The target is a metallophosphoesterase from Spirochaetales. Its binding site is a largely hydrophobic surface formed by short helices, loops and neighbouring strands.

Target sequence: MKILCVADETDSLVYSPSSKRLFGDCDFVISAGDLPLRYYDFIMTIMGKQLYYVYGNHNLEQFKENVLKVQTPATNDFNSPLTSHYSGELIDGKCIYDKKRDLIIMGLGGSMLYNYGLSQYSEKQMKWRINKLVPRLLYNKQKYGRYVDILVTHAPVLGMGDGVDVCHRGFECFKTFIDKYKPKYLLHGHVHLFDENENRFYKYGETTIINVYKSFVLDDTSLGRQNG

Starting binder, an 88-residue helical minibinder: SIFGPALQMLEHVAEQSDDIDMIAQMLELVAEAAEKRGRALGGSAGAAALAFARSLRRDIRRLRRLWKRSKKRGKRFLRRILRKIRRQ

Computed backbone of the complex, before any changes:
Amino acid sequence: MKILCVADETDSLVYSPSSKRLFGDCDFVISAGDLPLRYYDFIMTIMGKQLYYVYGNHNLEQFKENVLKVQTPATNDFNSPLTSHYSGELIDGKCIYDKKRDLIIMGLGGSMLYNYGLSQYSEKQMKWRINKLVPRLLYNKQKYGRYVDILVTHAPVLGMGDGVDVCHRGFECFKTFIDKYKPKYLLHGHVHLFDENENRFYKYGETTIINVYKSFVLDDTSLGRQNG
Amino acid sequence: SIFGPALQMLEHVAEQSDDIDMIAQMLELVAEAAEKRGRALGGSAGAAALAFARSLRRDIRRLRRLWKRSKKRGKRFLRRILRKIRRQ
């Protein structure tokens, strides 16, 4: 299985005429959030790839801005062209089975709560979002023999590639999730990697944690259906 | 609708997400904007905007109760709320 992973900032190699040549051998795309929806439309249209995504803490900022415009009567711009198409599949707060690929993918978007914005969660709120999905995880174990293959988050895991400020602090409940449900991968964004030498990878138990900031190609021949 | 751009995003979230807390938070932002608009306008138009804001907050509380009992019923009621917002 070869997965194009994206997050946080557009990559000029992806957002280019060359993207089909460079990434056309990828099976599908995962976004860890905080990317424009038109970037998803480009990927799906030009590369012809299916895309799963979660929300980042900035994905819904445009909603708040659009709502604020209504507060002042002088800003009645209802004729602004709204041409964006929400073309990816949102998996935020869901655990899905991709039958074609034999993959169980779970999504938990958003960041640590820092200013009560949309798609921001306290530790307890994120733990509750996990708890709501436990019945599905138990069903997956019974039916497919495993809980989950890939956990997609926006925020990092506490102590494993997170920042020191509240906004970029990782979740402790993601560490507990790995202990209990042992996904093969946890893919996240949110923490920007400004230097090629910055570490994308952590290993925790049996799970490989990957910061997919900008773009990253996950290549694992043991993942999913081999009928290629 | 005066909420056109925001409504398009809210409709997308409502179709794709099962996160009632996020949906309710988004609806509360709409209610707050309508309230502030009503205070800025004044007169009969202002009173109508204020009445809409109060009605929407009542609907948010009802939505949470329905969603707790049945997500299917909650989503049906949410579509009614979205139609109300579209008429604004």

The binder's first two helices lie around target Phe63 and reach toward target Tyr53 and Leu118. All structures and outcomes here are computed predictions, not measurements. Each variant makes substitutions in the running best binder, initially the starting design, and is compared with it.

What does Ile2Leu + Gln25Glu + Met26Ala do? Binder Ile2 touches target Val70, Gln25 touches Leu118, and Met26 spans Phe63 and Leu118.

Result: It is predicted to destabilize the complex and is dropped. The binder shifts, Leu2 keeps target Val70, Glu25 only grazes the surface, and Ala26 loses target Phe63. Alanine may leave that hydrophobic patch underfilled.

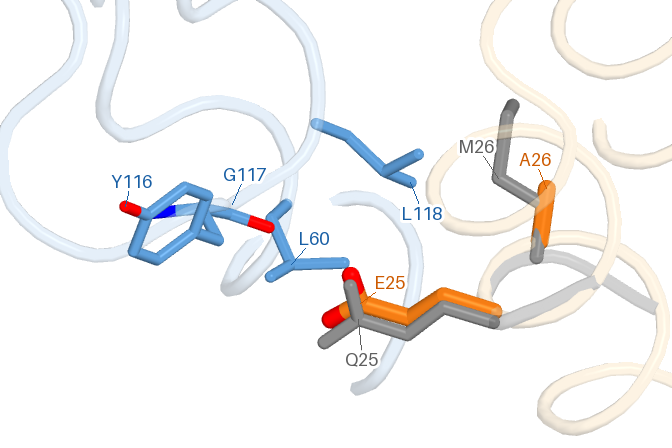
Gln25Glu + Met26Ala near target Leu60 and Leu118, with old side chains gray, new ones orange and target residues blue. Throughout, dashed lines are the polar contacts of just the one model drawn; the text counts only contacts that most of the models share.

How does Ile2Ala + Ala6Met + His12Phe fare? Binder Ile2 meets target Val70, Ala6 meets Phe63 and Asn66, and His12 hydrogen-bonds to Tyr53 while touching Tyr86.

Result: Strong destabilization is predicted, and the variant is discarded. No reliable binding arrangement emerges, so crowding by methionine and phenylalanine's inability to replace the hydrogen bond are only possible causes.

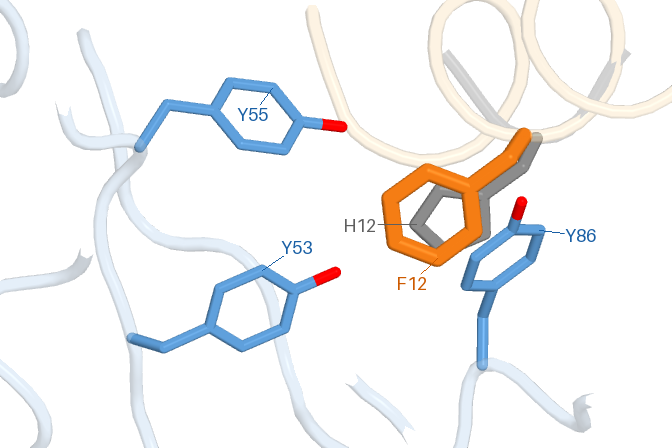
His12Phe overlaid on the earlier pose, beside target Tyr53, Tyr55 and Tyr86.

What about His12Phe + Gln16Val? Binder His12 bonds to target Tyr53, while Gln16 touches target Leu90 and makes a backbone hydrogen bond to Lys94.

Result: The pair is predicted to destabilize the complex and is not kept. In a shifted pose, Phe12 meets target Tyr55 and Asp92, and Val16 skims Tyr121. The original polar residues may help position the helix.

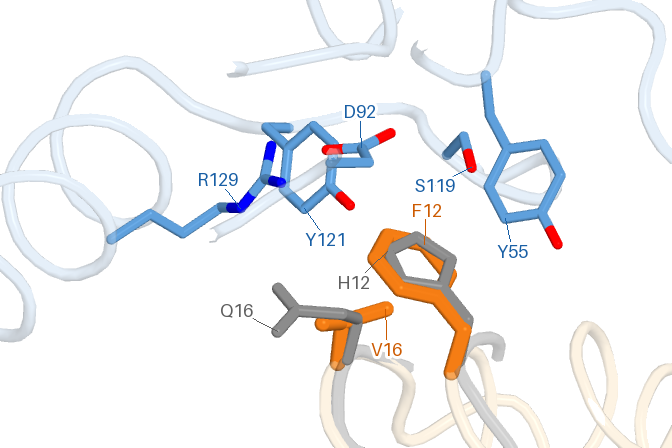
His12Phe + Gln16Val near target Tyr55, Asp92 and Tyr121.

What follows from Ser1Tyr + Asp19Ile + Met26Leu? Binder Ser1 grazes target Phe78, Asp19 hydrogen-bonds to Tyr121, and Met26 rests against Phe63 and Leu118.

Result: The predicted complex is destabilized, so the starting design stays. The binder moves, with Leu26 keeping methionine's partners, Tyr1 finding no lasting contact and Ile19 just reaching target Gln125. Losing the aspartate's hydrogen bond may contribute.

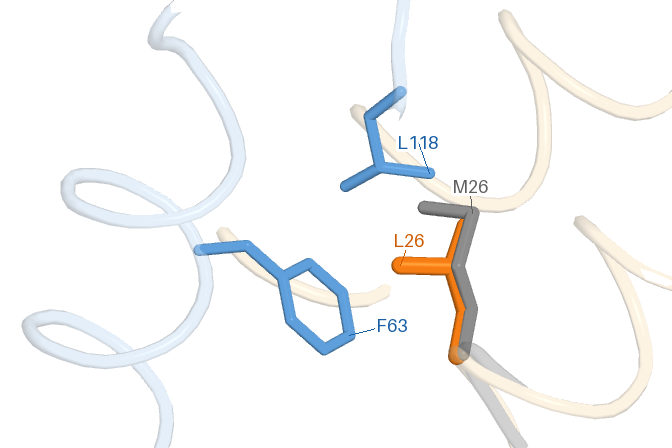
Met26Leu beside target Phe63 and Leu118.

How does the complex respond to Ala6Lys + Ala33Ser? Binder Ala6 sits against target Phe63 and Asn66, and Ala33 against Val67 and Gln71.

Result: These substitutions are predicted to destabilize it greatly and are set aside. The binder cannot be placed with confidence. A long, charged lysine may fit poorly by target Phe63, and serine may suit target Val67 less well than alanine.

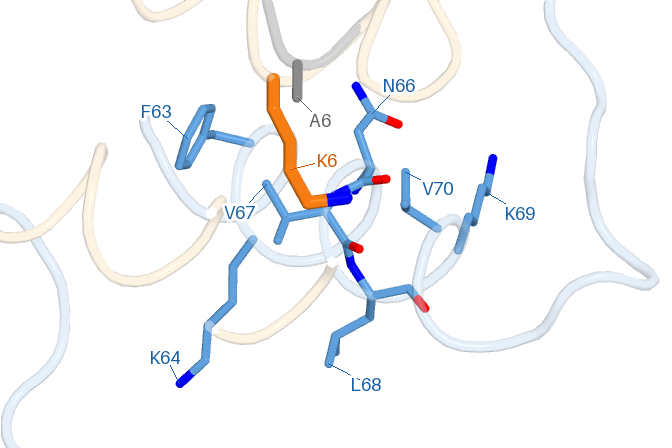
Ala6Lys overlaid on the earlier pose, near target Phe63, Asn66 and Val67.

What happens with Met26Arg + Lys36Met? Binder Met26 covers target Phe63 and Leu118, and Lys36 touches target Gln71.

Result: A large predicted destabilization rules the pair out. There is no dependable pose to inspect, but burying arginine's charge among hydrophobic side chains is a plausible cost.

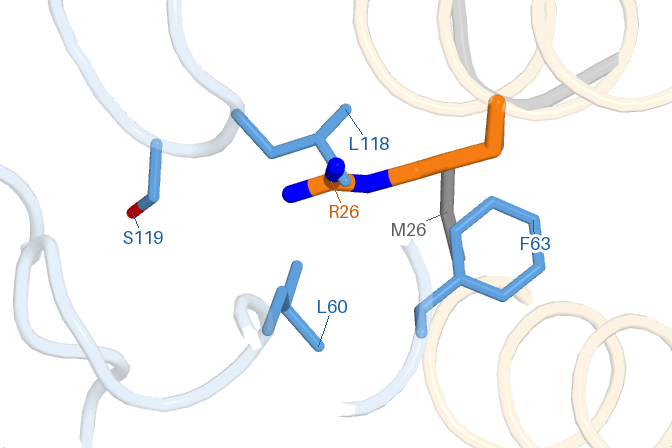
Met26Arg overlaid on the earlier pose, near target Leu60, Phe63 and Leu118.

Where does Ala6Gln + Asp19Leu + Leu29Phe lead? Binder Ala6 and Leu29 both touch target Phe63, along with Asn66 and Leu118 respectively, and Asp19 bonds to target Tyr121.

Result: The variant is predicted to destabilize the complex severely and is dropped. Its placement is uncertain. Larger side chains might crowd target Phe63, and leucine cannot supply the aspartate's hydrogen bond.

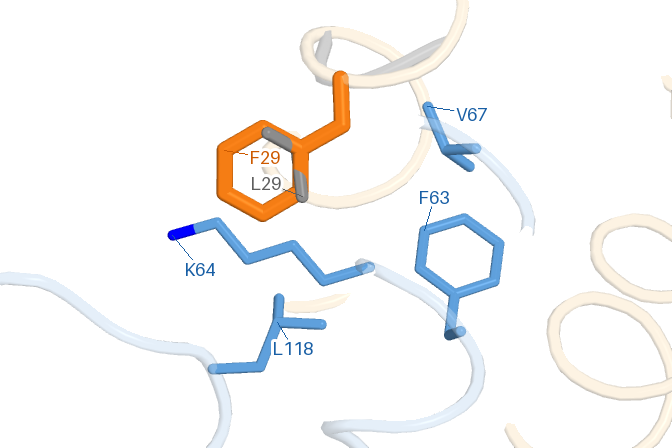
Leu29Phe overlaid on the earlier pose, near target Phe63, Lys64, Val67 and Leu118.

What is the effect of Ala6Gly + Gln16Ser + Ala33Val? Binder Ala6 contacts target Phe63 and Asn66, Gln16 contacts Leu90 and Lys94, and Ala33 contacts Val67 and Gln71.

Result: The prediction is strong destabilization, with no trustworthy pose, so nothing carries forward. Glycine can loosen a helix, serine has less reach than glutamine and valine adds branched bulk. Any of these could matter.

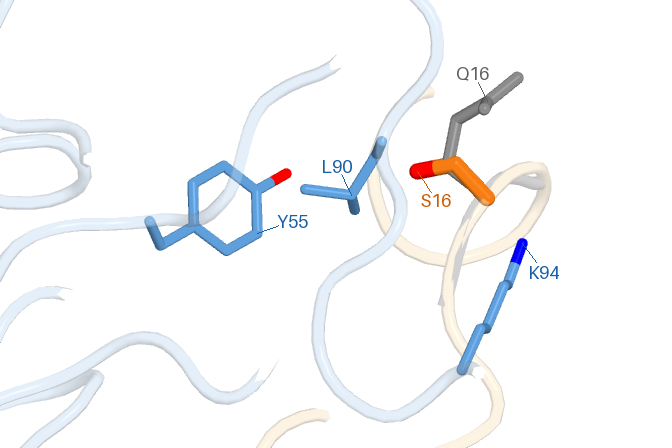
Gln16Ser overlaid on the earlier pose, beside target Tyr55, Leu90 and Lys94.

How does Ile2Trp + Leu10Gln + Ala40Trp compare? Binder Ile2 rests on target Val70, Leu10 brushes Phe63, and Ala40 touches Pro73.

Result: It is predicted to destabilize the complex sharply and is discarded. The binding geometry is unresolved. The tryptophans may be too bulky, or glutamine may disturb hydrophobic packing near target Phe63.

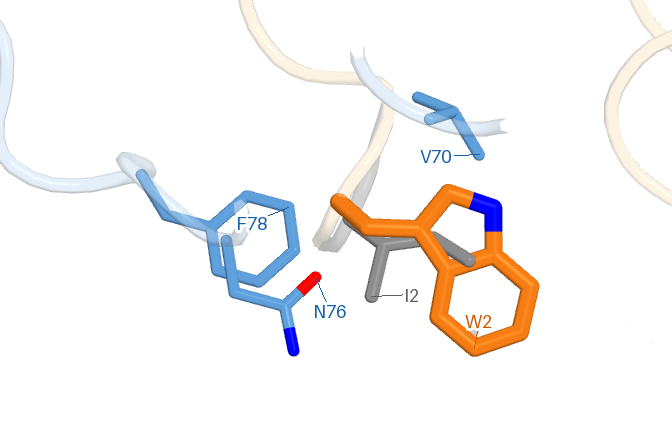
Ile2Trp overlaid on the earlier pose, near target Val70, Asn76 and Phe78.

What does Ala6Pro + Leu29Ile bring? Binder Ala6 lies against target Phe63 and Asn66, and Leu29 against Phe63 and Leu118.

Result: Predicted stability is about unchanged, and the starting design remains the running best. Both new residues keep the old partners and add target Val67, with Ile29 also reaching target Lys64. Losses elsewhere, including binder Met26's contact with target Leu118, may offset these gains.

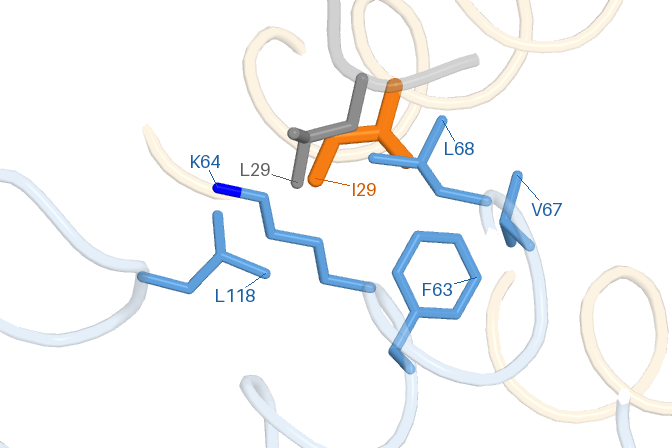
Leu29Ile among target Phe63, Lys64, Val67, Leu68 and Leu118.

What happens with Pro5His + Met9Phe + Ala40Arg? Binder Pro5 touches target Asn66 and Leu82, Met9 lies on Leu60, Gln62 and Phe63, and Ala40 meets Pro73.

Result: The variant is predicted to stabilize the complex and becomes the running best. Phe9 keeps target Leu60 and Phe63 and adds Leu37, Tyr55 and Asn79. His5 meets target Pro81, while Arg40 has no persistent partner. The phenylalanine ring probably fills a hydrophobic hollow more fully than methionine, though no variant isolates its contribution.

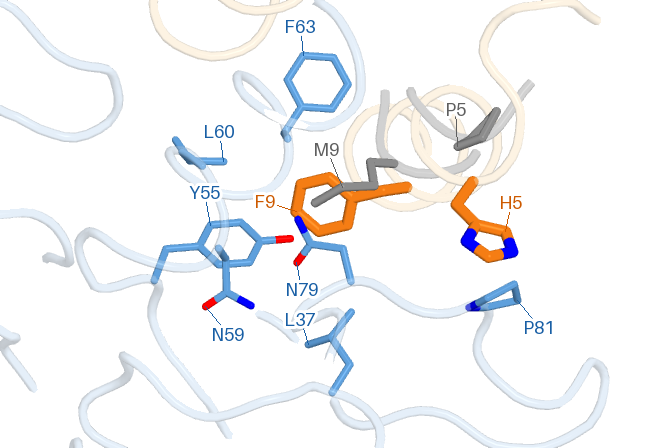
Pro5His + Met9Phe near target Leu37, Tyr55, Leu60, Phe63, Asn79 and Pro81.

How does Ala6Ser + Val13Ala fare? In the running best, binder Ala6 touches target Phe63, and Val13 touches target Tyr55.

Result: Stabilization is predicted, and both substitutions join the running best. Ser6 still meets target Phe63, Ala13 only grazes target Tyr55, and binder Ile2 loses a backbone hydrogen bond to target Lys69. These contacts do not explain the gain.

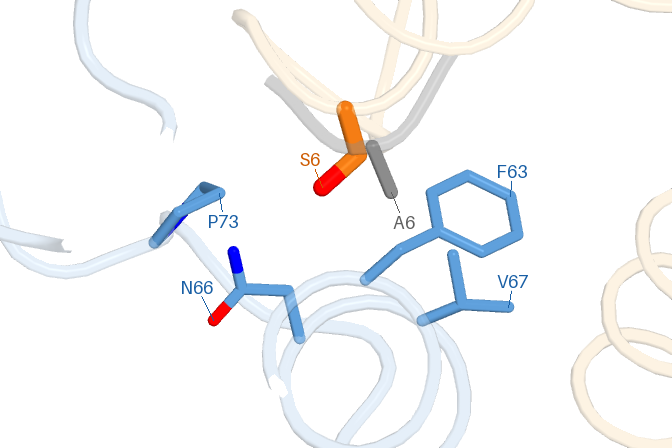
Ala6Ser beside target Phe63, Asn66, Val67 and Pro73.

What about His12Tyr + Gln25Lys + Met26Leu? Binder His12 bonds to target Tyr53 and touches Tyr86, Gln25 meets Leu118, and Met26 now covers Leu60 and Phe63.

Result: The set is predicted to destabilize the complex greatly and is not kept. The pose shifts: Tyr12 bonds to target Tyr121, Lys25 has no stable contact, and Leu26 meets target Phe63 and Leu118. Binder Phe9 loses target Leu37 and Leu60, suggesting that the new arrangement sacrifices central packing.

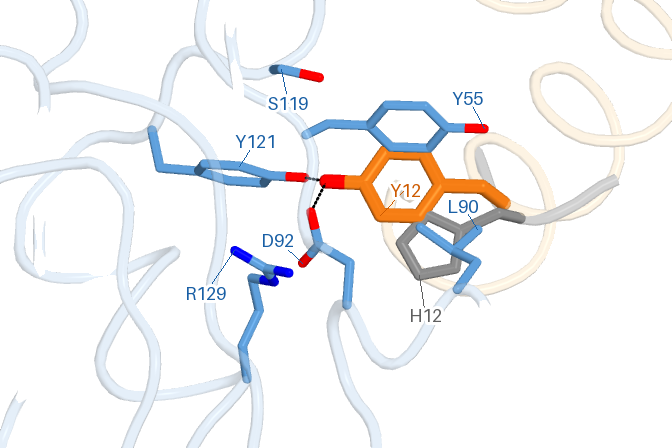
His12Tyr near target Tyr55, Leu90, Asp92 and Tyr121.

What does Ser6Asp + Leu10Val do? Binder Ser6 and Leu10 both lie against target Phe63.

Result: Severe destabilization is predicted, with no credible pose, and the running best stands. Aspartate's charge may be costly against the aromatic ring, and the shorter valine may not reach it.

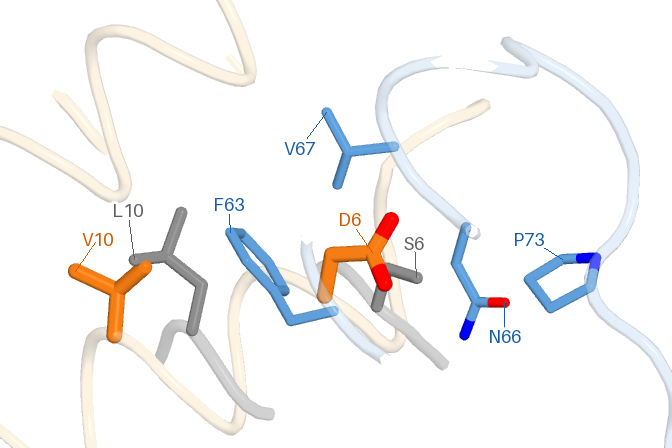
Ser6Asp + Leu10Val overlaid on the earlier pose, near target Phe63, Asn66 and Val67.

How does Ala13Ile + Gln16Asn + Leu29Phe compare? Binder Ala13 skims target Tyr55, Gln16 hydrogen-bonds to Lys94 and the Leu90 backbone, and Leu29 touches Phe63, Lys64, Leu68 and Leu118.

Result: It is predicted to destabilize the complex and is dropped. Ile13 meets target Tyr55 more fully, but Asn16 loses the bond to target Leu90, and Phe29 loses target Phe63 and Leu68. Asparagine may be too short and the ring poorly shaped for this spot.

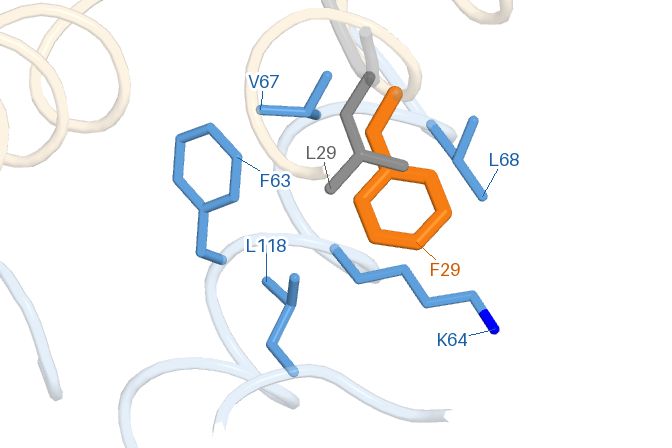
Leu29Phe near target Phe63, Lys64, Leu68 and Leu118.

The best design overall carries Pro5His + Ala6Ser + Met9Phe + Val13Ala + Ala40Arg. It is predicted to form a far more stable complex than the starting design, with a confidently modelled interface.

Final sequence: SIFGHSLQFLEHAAEQSDDIDMIAQMLELVAEAAEKRGRRLGGSAGAAALAFARSLRRDIRRLRRLWKRSKKRGKRFLRRILRKIRRQ

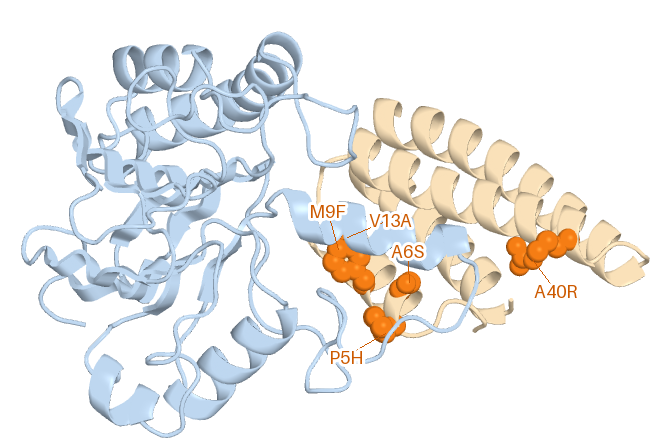
The final complex, with the target pale blue, the binder pale orange and side chains that differ from the start as orange spheres.

The predictions favor a hydrophobic binder face over target Leu60 and Phe63: phenylalanine at binder position 9, leucine at 10, methionine at 26 and leucine, or perhaps isoleucine, at 29. Alongside it they favor hydrogen bonds from binder His12 to target Tyr53 and from binder Gln16 to target Leu90 and Lys94. Compact, uncharged residues suit binder position 6 (serine, alanine or proline), as alanine does position 33.

They disfavor binders with glycine, a long side chain or a charge at 6, alanine, leucine or arginine at 26, phenylalanine at 29, phenylalanine or tyrosine at 12, or a shorter residue at 16. Because every variant combines substitutions, these preferences for individual positions remain inferences.